# Mutating a nanobody against a stress responsive A/B barrel domain

The target is a stress responsive A/B barrel domain from Bauldia. Its binding site spans a helical surface, a strand and neighboring loops.

Target sequence: MHTHTVFFWLKDDVDESGSEAFWKGLDLLTREPHVRDRRIGKPAATSRDVVDSTYACAIVLRFDDLSDHDAYQVSDEHQAFLDACLGMISRVQVYDVAETD

Starting nanobody: QVQLVESGGGLVQAGDSLRLSCAASGRTSSSYGMGWFRQALGKEREFVAVINGIDGSTYYTDSVKGRFTISRDNAKNTVYLQMNSLKPEDTAVYYCARLLVVGDDPSQFGRQVDYWGQGTQVTVSS

The predicted pose of the binder on its target:
């Protein structure tokens, strides 16, 4: 299993309607056929110093393998997300995890 | 996969101009940002110029403003850096980069790079 986790920060000038469009964009993106399992969320209401709560949205996506993740990255659904939403993003942080036995 | 190949580097004298090119190949998209970074001997890699793929906005590090111009030809998947009035301080290896995101904080640009070129040397003698 390959797990692809992305944290998104949005630009300061993104208003409520832009935020709603971004969430819709994530919903459509994460329905891409290679995605085995998806979780979408926002920072939990926790406050320990080790917790970074500064992002706006997070996705956690599981793929059967790296080749399926690569296919997702070049899919029409992924390009549609870039076209609709990339302009609202100020920063991303990505973690890719190879699951061990 | 994406490959970035720089060209146009070389040895020039102070006051000269150079034009760097970076050809992108593979699974490209004009939506991603493109940029130039440089690394002088003994120094950290620094951002030079970045162009946003969505709106075409450009960003320059302060030391090159008014002398360097970034431009892009989407039909050729190529980004250019026109470097005018070169100074010895511009001596560095210049790297082409693709950025996943071009935000409004240039200090984050290096962290947003997903593909780097191999670099081309620019040397400016006095």
């Amino acid at each position: 299993m390959h797990t692809h986790t992305v944290f998104f920060w949005l630009k300061d000038d993104v208003d409520e309607s832009g935020s709603e469009a971004f969430w819709k964009g994530l919903d459509l993106l994460t329905r891409e056929p290679h995605v085995r399992d998806r979780r979408i969320g926002k920072p939990a209401a926790t406050s320990r110093d080790v917790v970074d709560s500064t992002y706006a949205c997070a996705i956690v996506l599981r793929f059967d393998d790296l080749s399926d993740h690569d296919a997702y990255q070049v899919s029409d659904e992924h390009q549609a997300f870039l076209d609709a939403c990339l302009g609202m993003i100020s920063r991303v942080q990505v973690y890719d995890v190879a699951e061990t036995d | 996969q994406v490959q970035l190949v720089e060209s146009g580097g070389g040895l020039v004298q102070a006051g000269d101009s150079l034009r760097l090119s970076c050809a992108a190949s593979g699974r490209t998209s004009s939506s991603y940002g493109m940029g130039w970074f440089r690394q002088a001997l003994g120094k950290e890699r620094e951002f030079v110029a970045v162009i946003n793929g969505i709106d075409g906005s450009t960003y320059y590090t302060d030391s090159v403003k008014g002398r360097f111009t970034i431009s892009r030809d989407n039909a050729k998947n190529t980004v250019y850096l026109q470097m005018n009035s070169l100074k010895p301080e511009d001596t560095a290896v210049y790297y082409c980069a693709r950025l996943l995101v071009v935000g409004d904080d240039p200090s984050q640009f290096g962290r947003q790079v997903d593909y780097w070129g191999q670099g081309t040397q620019v040397t400016v003698s006095s």

Numbering runs sequentially along each chain, without an antibody numbering scheme. All structures and outcomes here are computed, and none has been measured.

Of the nanobody's binding loops, CDR1 and CDR2 face the target's helical residues Val74, Gln79, Leu82 and Leu86. CDR3 lies along target Ile89 to Gln93, mostly strand, and approaches the loop bearing Lys11 and Asp12. Mutations always refer to the binder, and each trial starts from the best design so far.

## Trial 1: R27K, S29R, Y32H

These CDR1 mutations weaken predicted binding. Binder Lys27 still rests on target Val74, while Arg29 keeps the hydrogen bond to Gln79 and adds packing on Leu82 and a salt bridge to Asp83. However, the smaller, more polar His32 loses tyrosine's contact with Leu82, and binder Ser31 loses its bond to Gln79. These losses may outweigh the salt bridge, and the starting design stays.

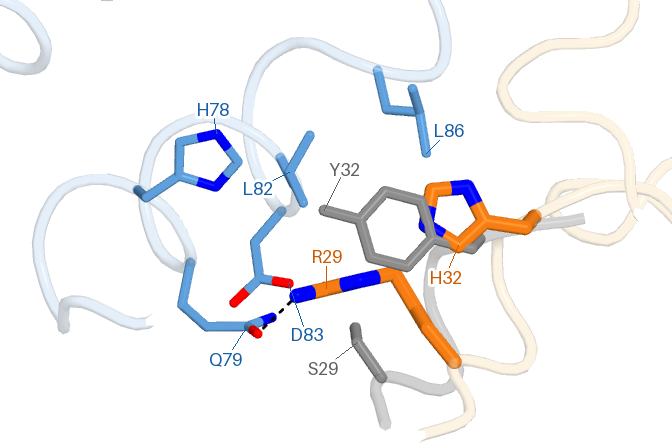
S29R and Y32H near target Gln79, Leu82 and Asp83, with old side chains gray, new ones orange and target residues blue. Only one of the repeated predictions is pictured each time, with dashes for its possible hydrogen bonds; the text follows the consensus of the predictions, so the two can differ.

## Trial 2: R27Y, S29R, G103A, R111L

This variant is a poorer predicted binder. Binder Tyr27 keeps the contact with target Val74, and Arg29 reaches Asp83, but CDR1's hydrogen bonds to Gln79 disappear. In CDR3, Ala103 only grazes the target. Leu111 removes a positive charge near target Arg91, yet cannot replace arginine's hydrogen bond to Gln93. Lost polar contacts may explain the decline.

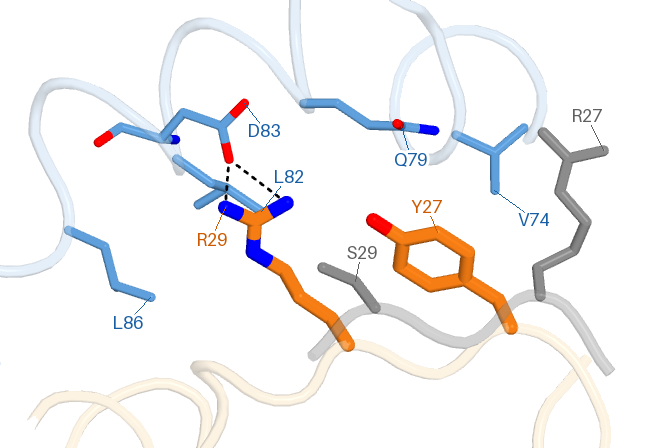
S29R and R27Y beside target Val74, Gln79 and Asp83.

## Trial 3: Y32F, I54V

Computed binding goes down. Binder Phe32, lacking tyrosine's hydroxyl, still meets target Leu82, and the shorter Val54 in CDR2 lies against Leu86 and Gly87. Binder Val101 trades target Val92 for Arg91. The contacts offer no clear explanation, and both mutations are dropped.

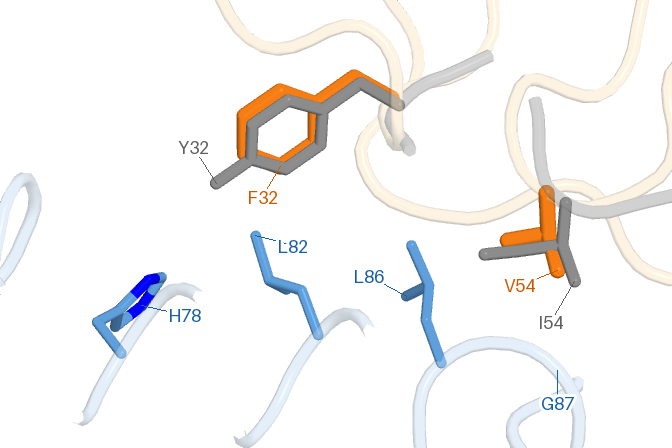
I54V and Y32F with target Leu82, Leu86 and Gly87.

## Trial 4: L100I, V101A, V102A, Q108R

These CDR3 mutations are predicted to destabilize the complex greatly, leaving no reliable binding arrangement. Binder Val101 had nestled against target Ile89, Ser90 and Val92, whereas the other replaced residues made only glancing contact. Alanine at 101 would cover less of that patch, and Arg108 would bring positive charge toward target Arg91. Either could contribute.

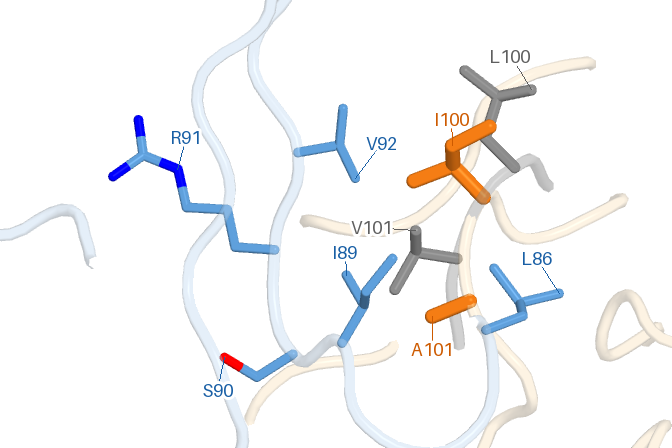
V101A and L100I near target Ile89, Ser90 and Val92.

## Trial 5: S29A, Y32K, N52M

Predicted binding is much weaker, and the nanobody cannot be placed with confidence. Binder Ala29 lacks the hydroxyl that bonded to target Gln79, and Lys32 substitutes a charged chain for the ring on hydrophobic Leu82. Both are plausible costs. Binder Asn52, in CDR2, had only brushed target Lys11.

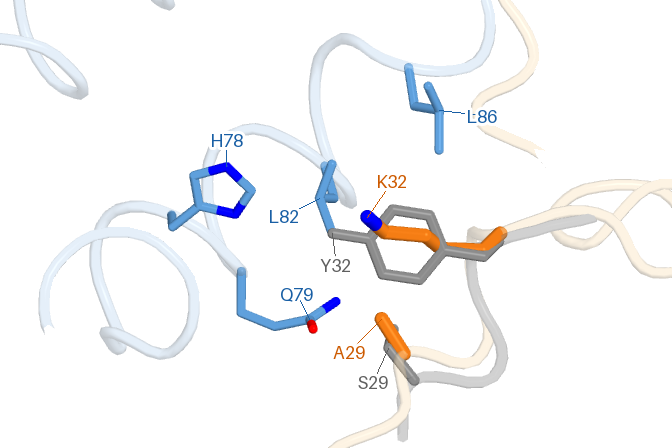
Y32K and S29A near target Gln79 and Leu82, with the variant overlaid on the earlier design's pose.

## Trial 6: S31T, Q108H, R111F

This set is predicted to be very harmful, and the modelled placement is uncertain. Binder Ser31 had touched target Gln79 and Leu82, where threonine's extra methyl might crowd the fit. Phe111 has no polar group for target Gln93, while His108 replaces a residue that scarcely reached Arg91. Their separate effects are unknown.

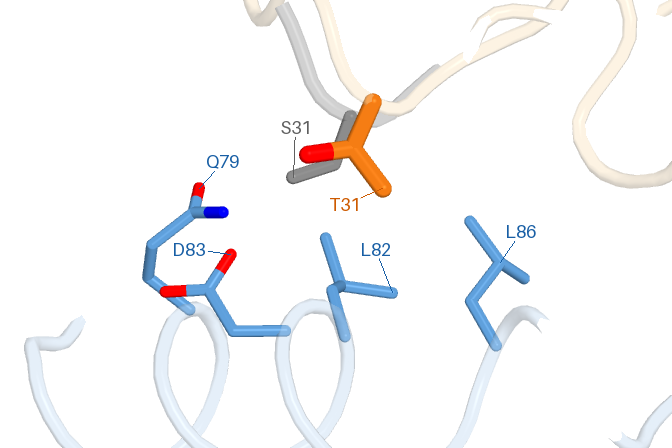
S31T beside target Gln79 and Leu82.

## Trial 7: Y32R, N52G, I54L

Computed binding falls sharply, with no convincing docked structure. Binder Arg32 puts a charge where tyrosine met target Leu82. In CDR2, Gly52 may loosen the backbone, and Leu54 alters the branching of the side chain that rested on target Leu86.

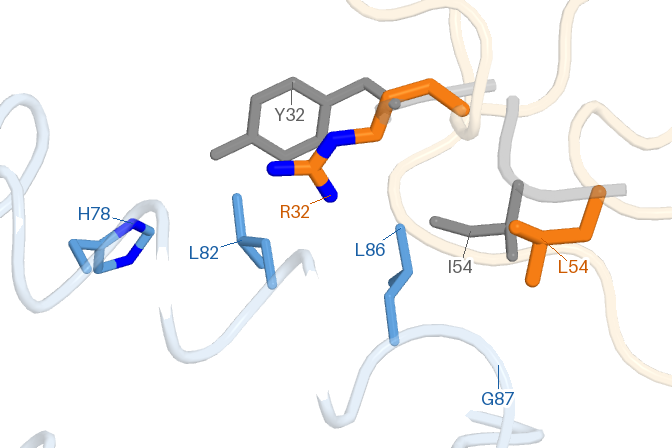
I54L and Y32R near target Leu82, Leu86 and Gly87.

## Trial 8: R27K, S31D, Y32W, G103A

The result is a far poorer predicted binder, whose position on the target is unresolved. Binder Asp31 could be repelled by target Asp83, and Trp32 may be too bulky beside Leu82. Lys27 and Ala103 each allowed a defined complex earlier, which casts suspicion on positions 31 and 32 without proving it.

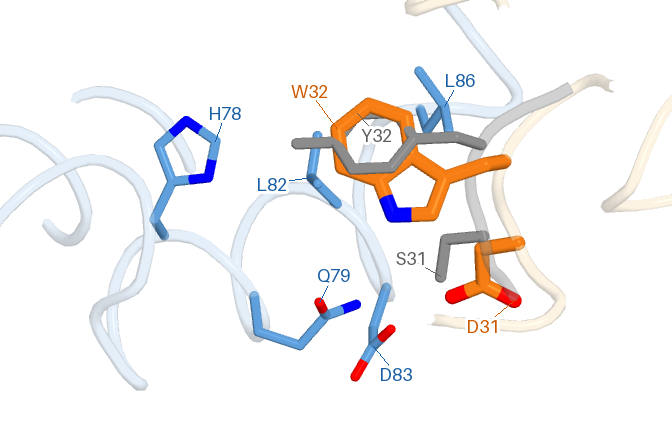
S31D and Y32W near target Gln79, Leu82 and Asp83.

## Trial 9: I54S, Q108L, Q112N

Predicted binding weakens greatly, and no trustworthy interface emerges. Binder Gln112 had lain against target Arg91 and hydrogen-bonded to the backbone of Val92, which the shorter asparagine may not reach. Ser54 offers little surface to target Leu86, and Leu108 cannot hydrogen-bond through its side chain. The starting design remains the best design so far.

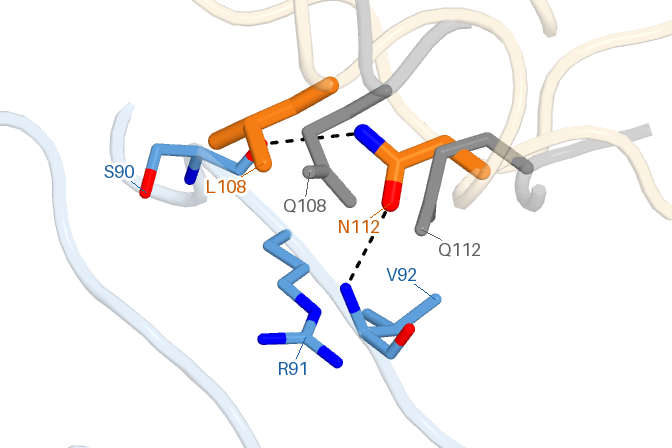
Q112N and Q108L beside target Ser90, Arg91 and Val92.

## Trial 10: S29R, Q108Y

This pair is predicted to stabilize the complex. Binder Arg29 retains serine's hydrogen bond to target Gln79, lays its long chain on Leu82 and pairs its charge with Asp83. Tyr108 packs against and hydrogen-bonds to target Arg91, which glutamine hardly touched. An aromatic ring suits arginine's flat charged group.

Binder Tyr32 also gains target Leu86, although Ser31 loses its bond to Gln79. S29R appeared in the unsuccessful trials 1 and 2, so its companions evidently matter. Both mutations are carried forward.

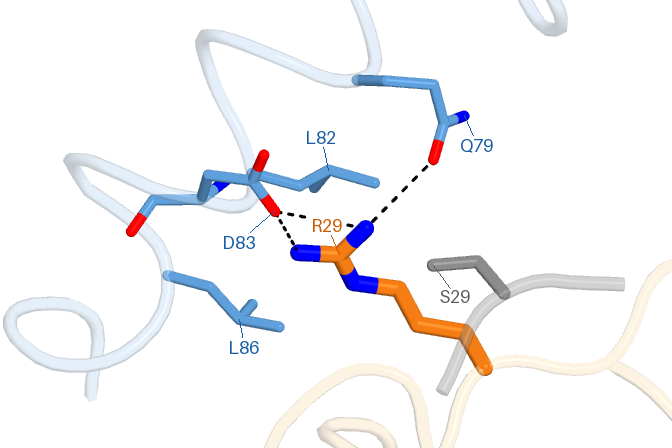
S29R with target Gln79, Leu82 and Asp83.

## Trial 11: R27E, R29Q, G103L, R111P

These mutations are predicted to be severely harmful, and the binding geometry becomes uncertain. Neutral Gln29 cannot keep the binder's salt bridge to target Asp83, and Glu27 reverses the charge of the residue on Val74. In CDR3, bulky Leu103 and rigid Pro111 could distort the loop.

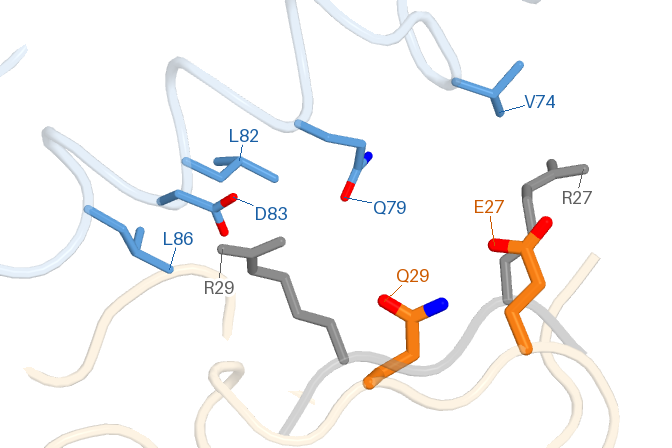
R29Q and R27E near target Val74 and Asp83, with the variant overlaid on the earlier design's pose.

## Trial 12: I54Q, G103P, D104Y

Computed binding drops steeply, without a dependable model of the complex. Binder Ile54 had covered target Leu86 and Gly87, Gly103 had skimmed Ser90, and Asp104 had no lasting contact in this design. The variant makes CDR2 more polar and CDR3 stiffer and bulkier, but the old contacts do not identify a cause.

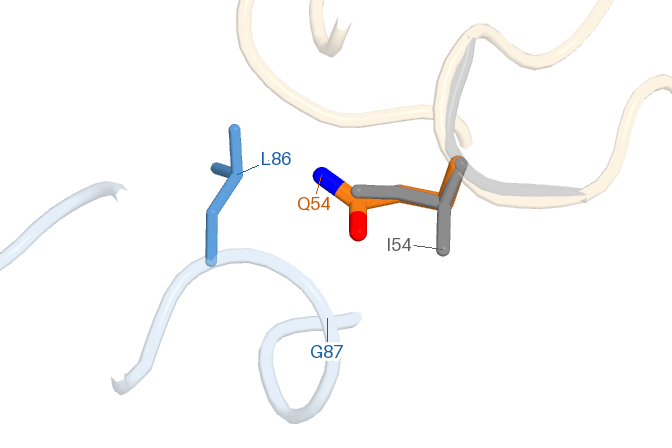
I54Q near target Leu86 and Gly87, with the variant overlaid on the earlier design's pose.

## Trial 13: G33S, L100I, G103P, R111Q

Predicted binding is stronger. Binder Arg111 had been sitting near the like charge of target Arg91. Neutral Gln111 instead hydrogen-bonds to Gln93 and the backbone of Val92, suggesting that this spot suits an uncharged polar group. Binder Ile100 settles onto target Val92, which leucine only grazed, and Val101 gains Leu86 as Ile54 loses it.

Binder Ser33 has no persistent contact and Pro103 only skims target Ser90, so any benefit from them may be indirect. The whole set is kept.

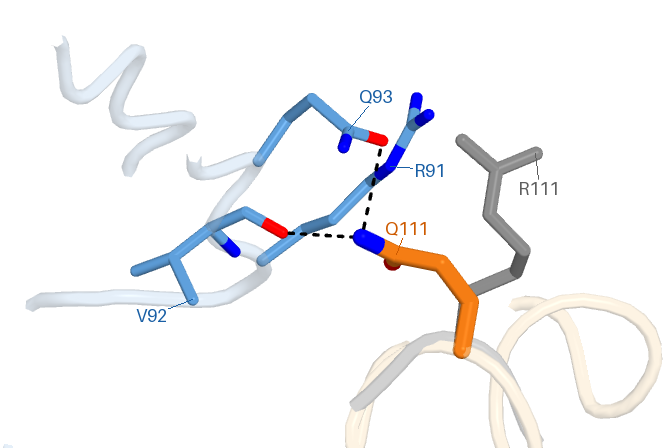
R111Q beside target Arg91, Val92 and Gln93.

## Trial 14: R27S, P103L

This pair is predicted to destabilize the complex severely, leaving its arrangement in doubt. Binder Ser27 is probably too short to reach target Val74 as arginine did. Leu103 swaps proline's compact ring for a larger side chain near target Ser90, which might disturb CDR3. Neither is retained.

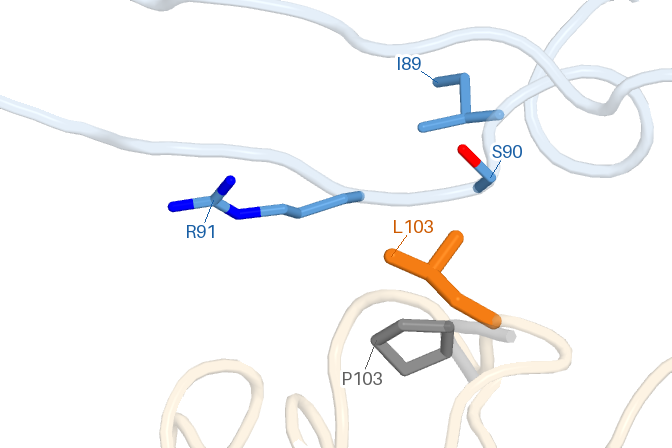
P103L near target Ile89, Ser90 and Arg91, with the variant overlaid on the earlier design's pose.

## Trial 15: I54Q, D104Y, P106E

Computed binding goes up. In the best design so far, binder Asp104 lies near target Asp12, a likely repulsion. Tyr104 removes that charge, packs against Lys11, Asp12 and Ser90, and hydrogen-bonds to the Asp12 backbone. Binder Gln54 keeps target Gly87 and recovers Leu86, while Gln111 gains a bond to Arg91. Position 106 has no stable contact as either proline or glutamate.

All three are carried forward. I54Q, D104Y and G103P fared badly in trial 12, yet all are present here, so their value appears to depend on the surrounding sequence.

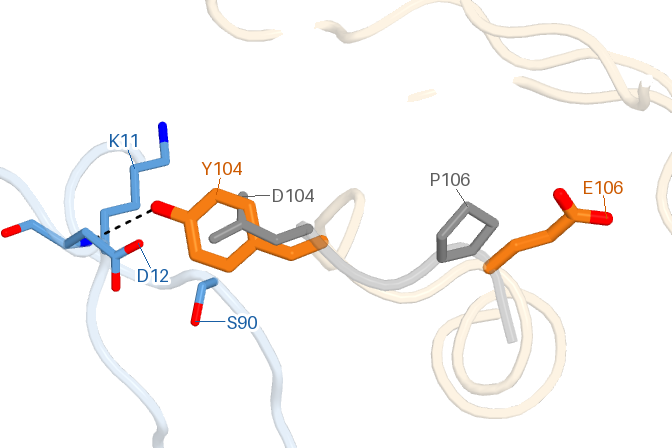
D104Y and P106E with target Lys11, Asp12 and Ser90.

## Trial 16: R27T, F109Y

This variant is a poorer predicted binder. The short Thr27 loses the binder's contact with target Val74, a plausible cause. Binder position 109 stays out of steady contact with either ring, although an indirect effect is possible. Both mutations are dropped.

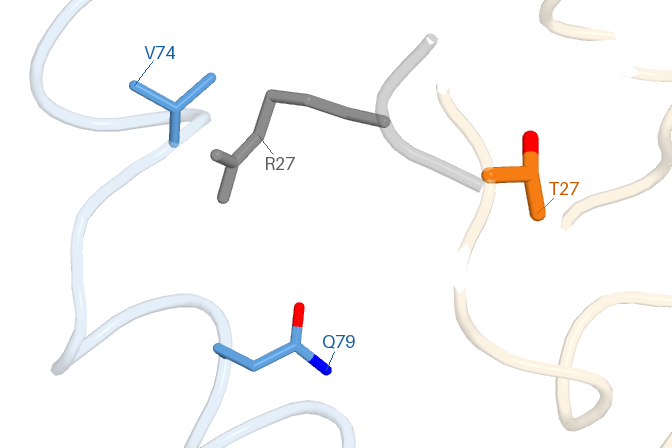
R27T near target Val74 and Gln79.

## What this target wants from a binder

The best design overall comes from trial 15. It is a far better predicted binder than the start, with a confidently modelled interface, and carries S29R, G33S, I54Q, L100I, G103P, D104Y, P106E, Q108Y and R111Q.

Final nanobody: QVQLVESGGGLVQAGDSLRLSCAASGRTRSSYSMGWFRQALGKEREFVAVINGQDGSTYYTDSVKGRFTISRDNAKNTVYLQMNSLKPEDTAVYYCARLIVVPYDESYFGQQVDYWGQGTQVTVSS

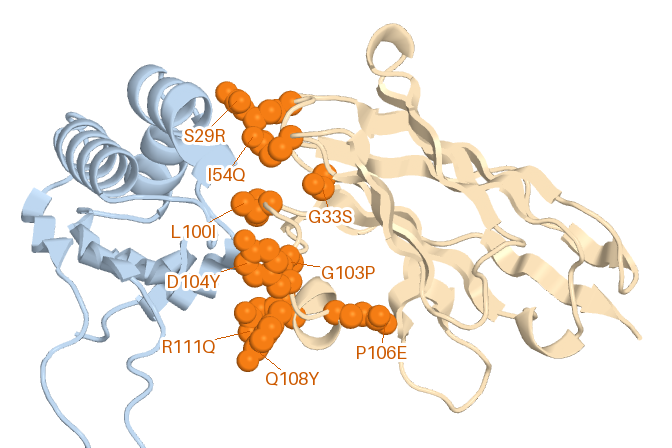
The final complex, with the target pale blue, the binder pale orange and side chains that differ from the start as orange spheres.

On the helical surface, the predictions favor long side chains: binder Arg27 on target Val74, and Arg29 across Leu82 to acidic Asp83. Binder Tyr32 and Gln54 cover target Leu86. Every variant replacing Arg27 or Tyr32 fares worse, though always alongside other mutations.

Along the strand, they favor branched hydrophobic residues at binder positions 100 and 101, against target Val92 and Ile89. Neutral partners suit target Arg91: binder Pro103 and Tyr108 for packing, and Gln111 and Gln112 for hydrogen bonds to it, Gln93 and the Val92 backbone. Binder Tyr104 extends the interface to the Lys11 and Asp12 loop.

The predictions argue against like charges facing target Arg91 or Asp12, shortened side chains at binder positions 27, 101 and 112, charge at 32, leucine at 103 and nonpolar residues at 111. Since no mutation is tested alone, these preferences are inferred from combinations.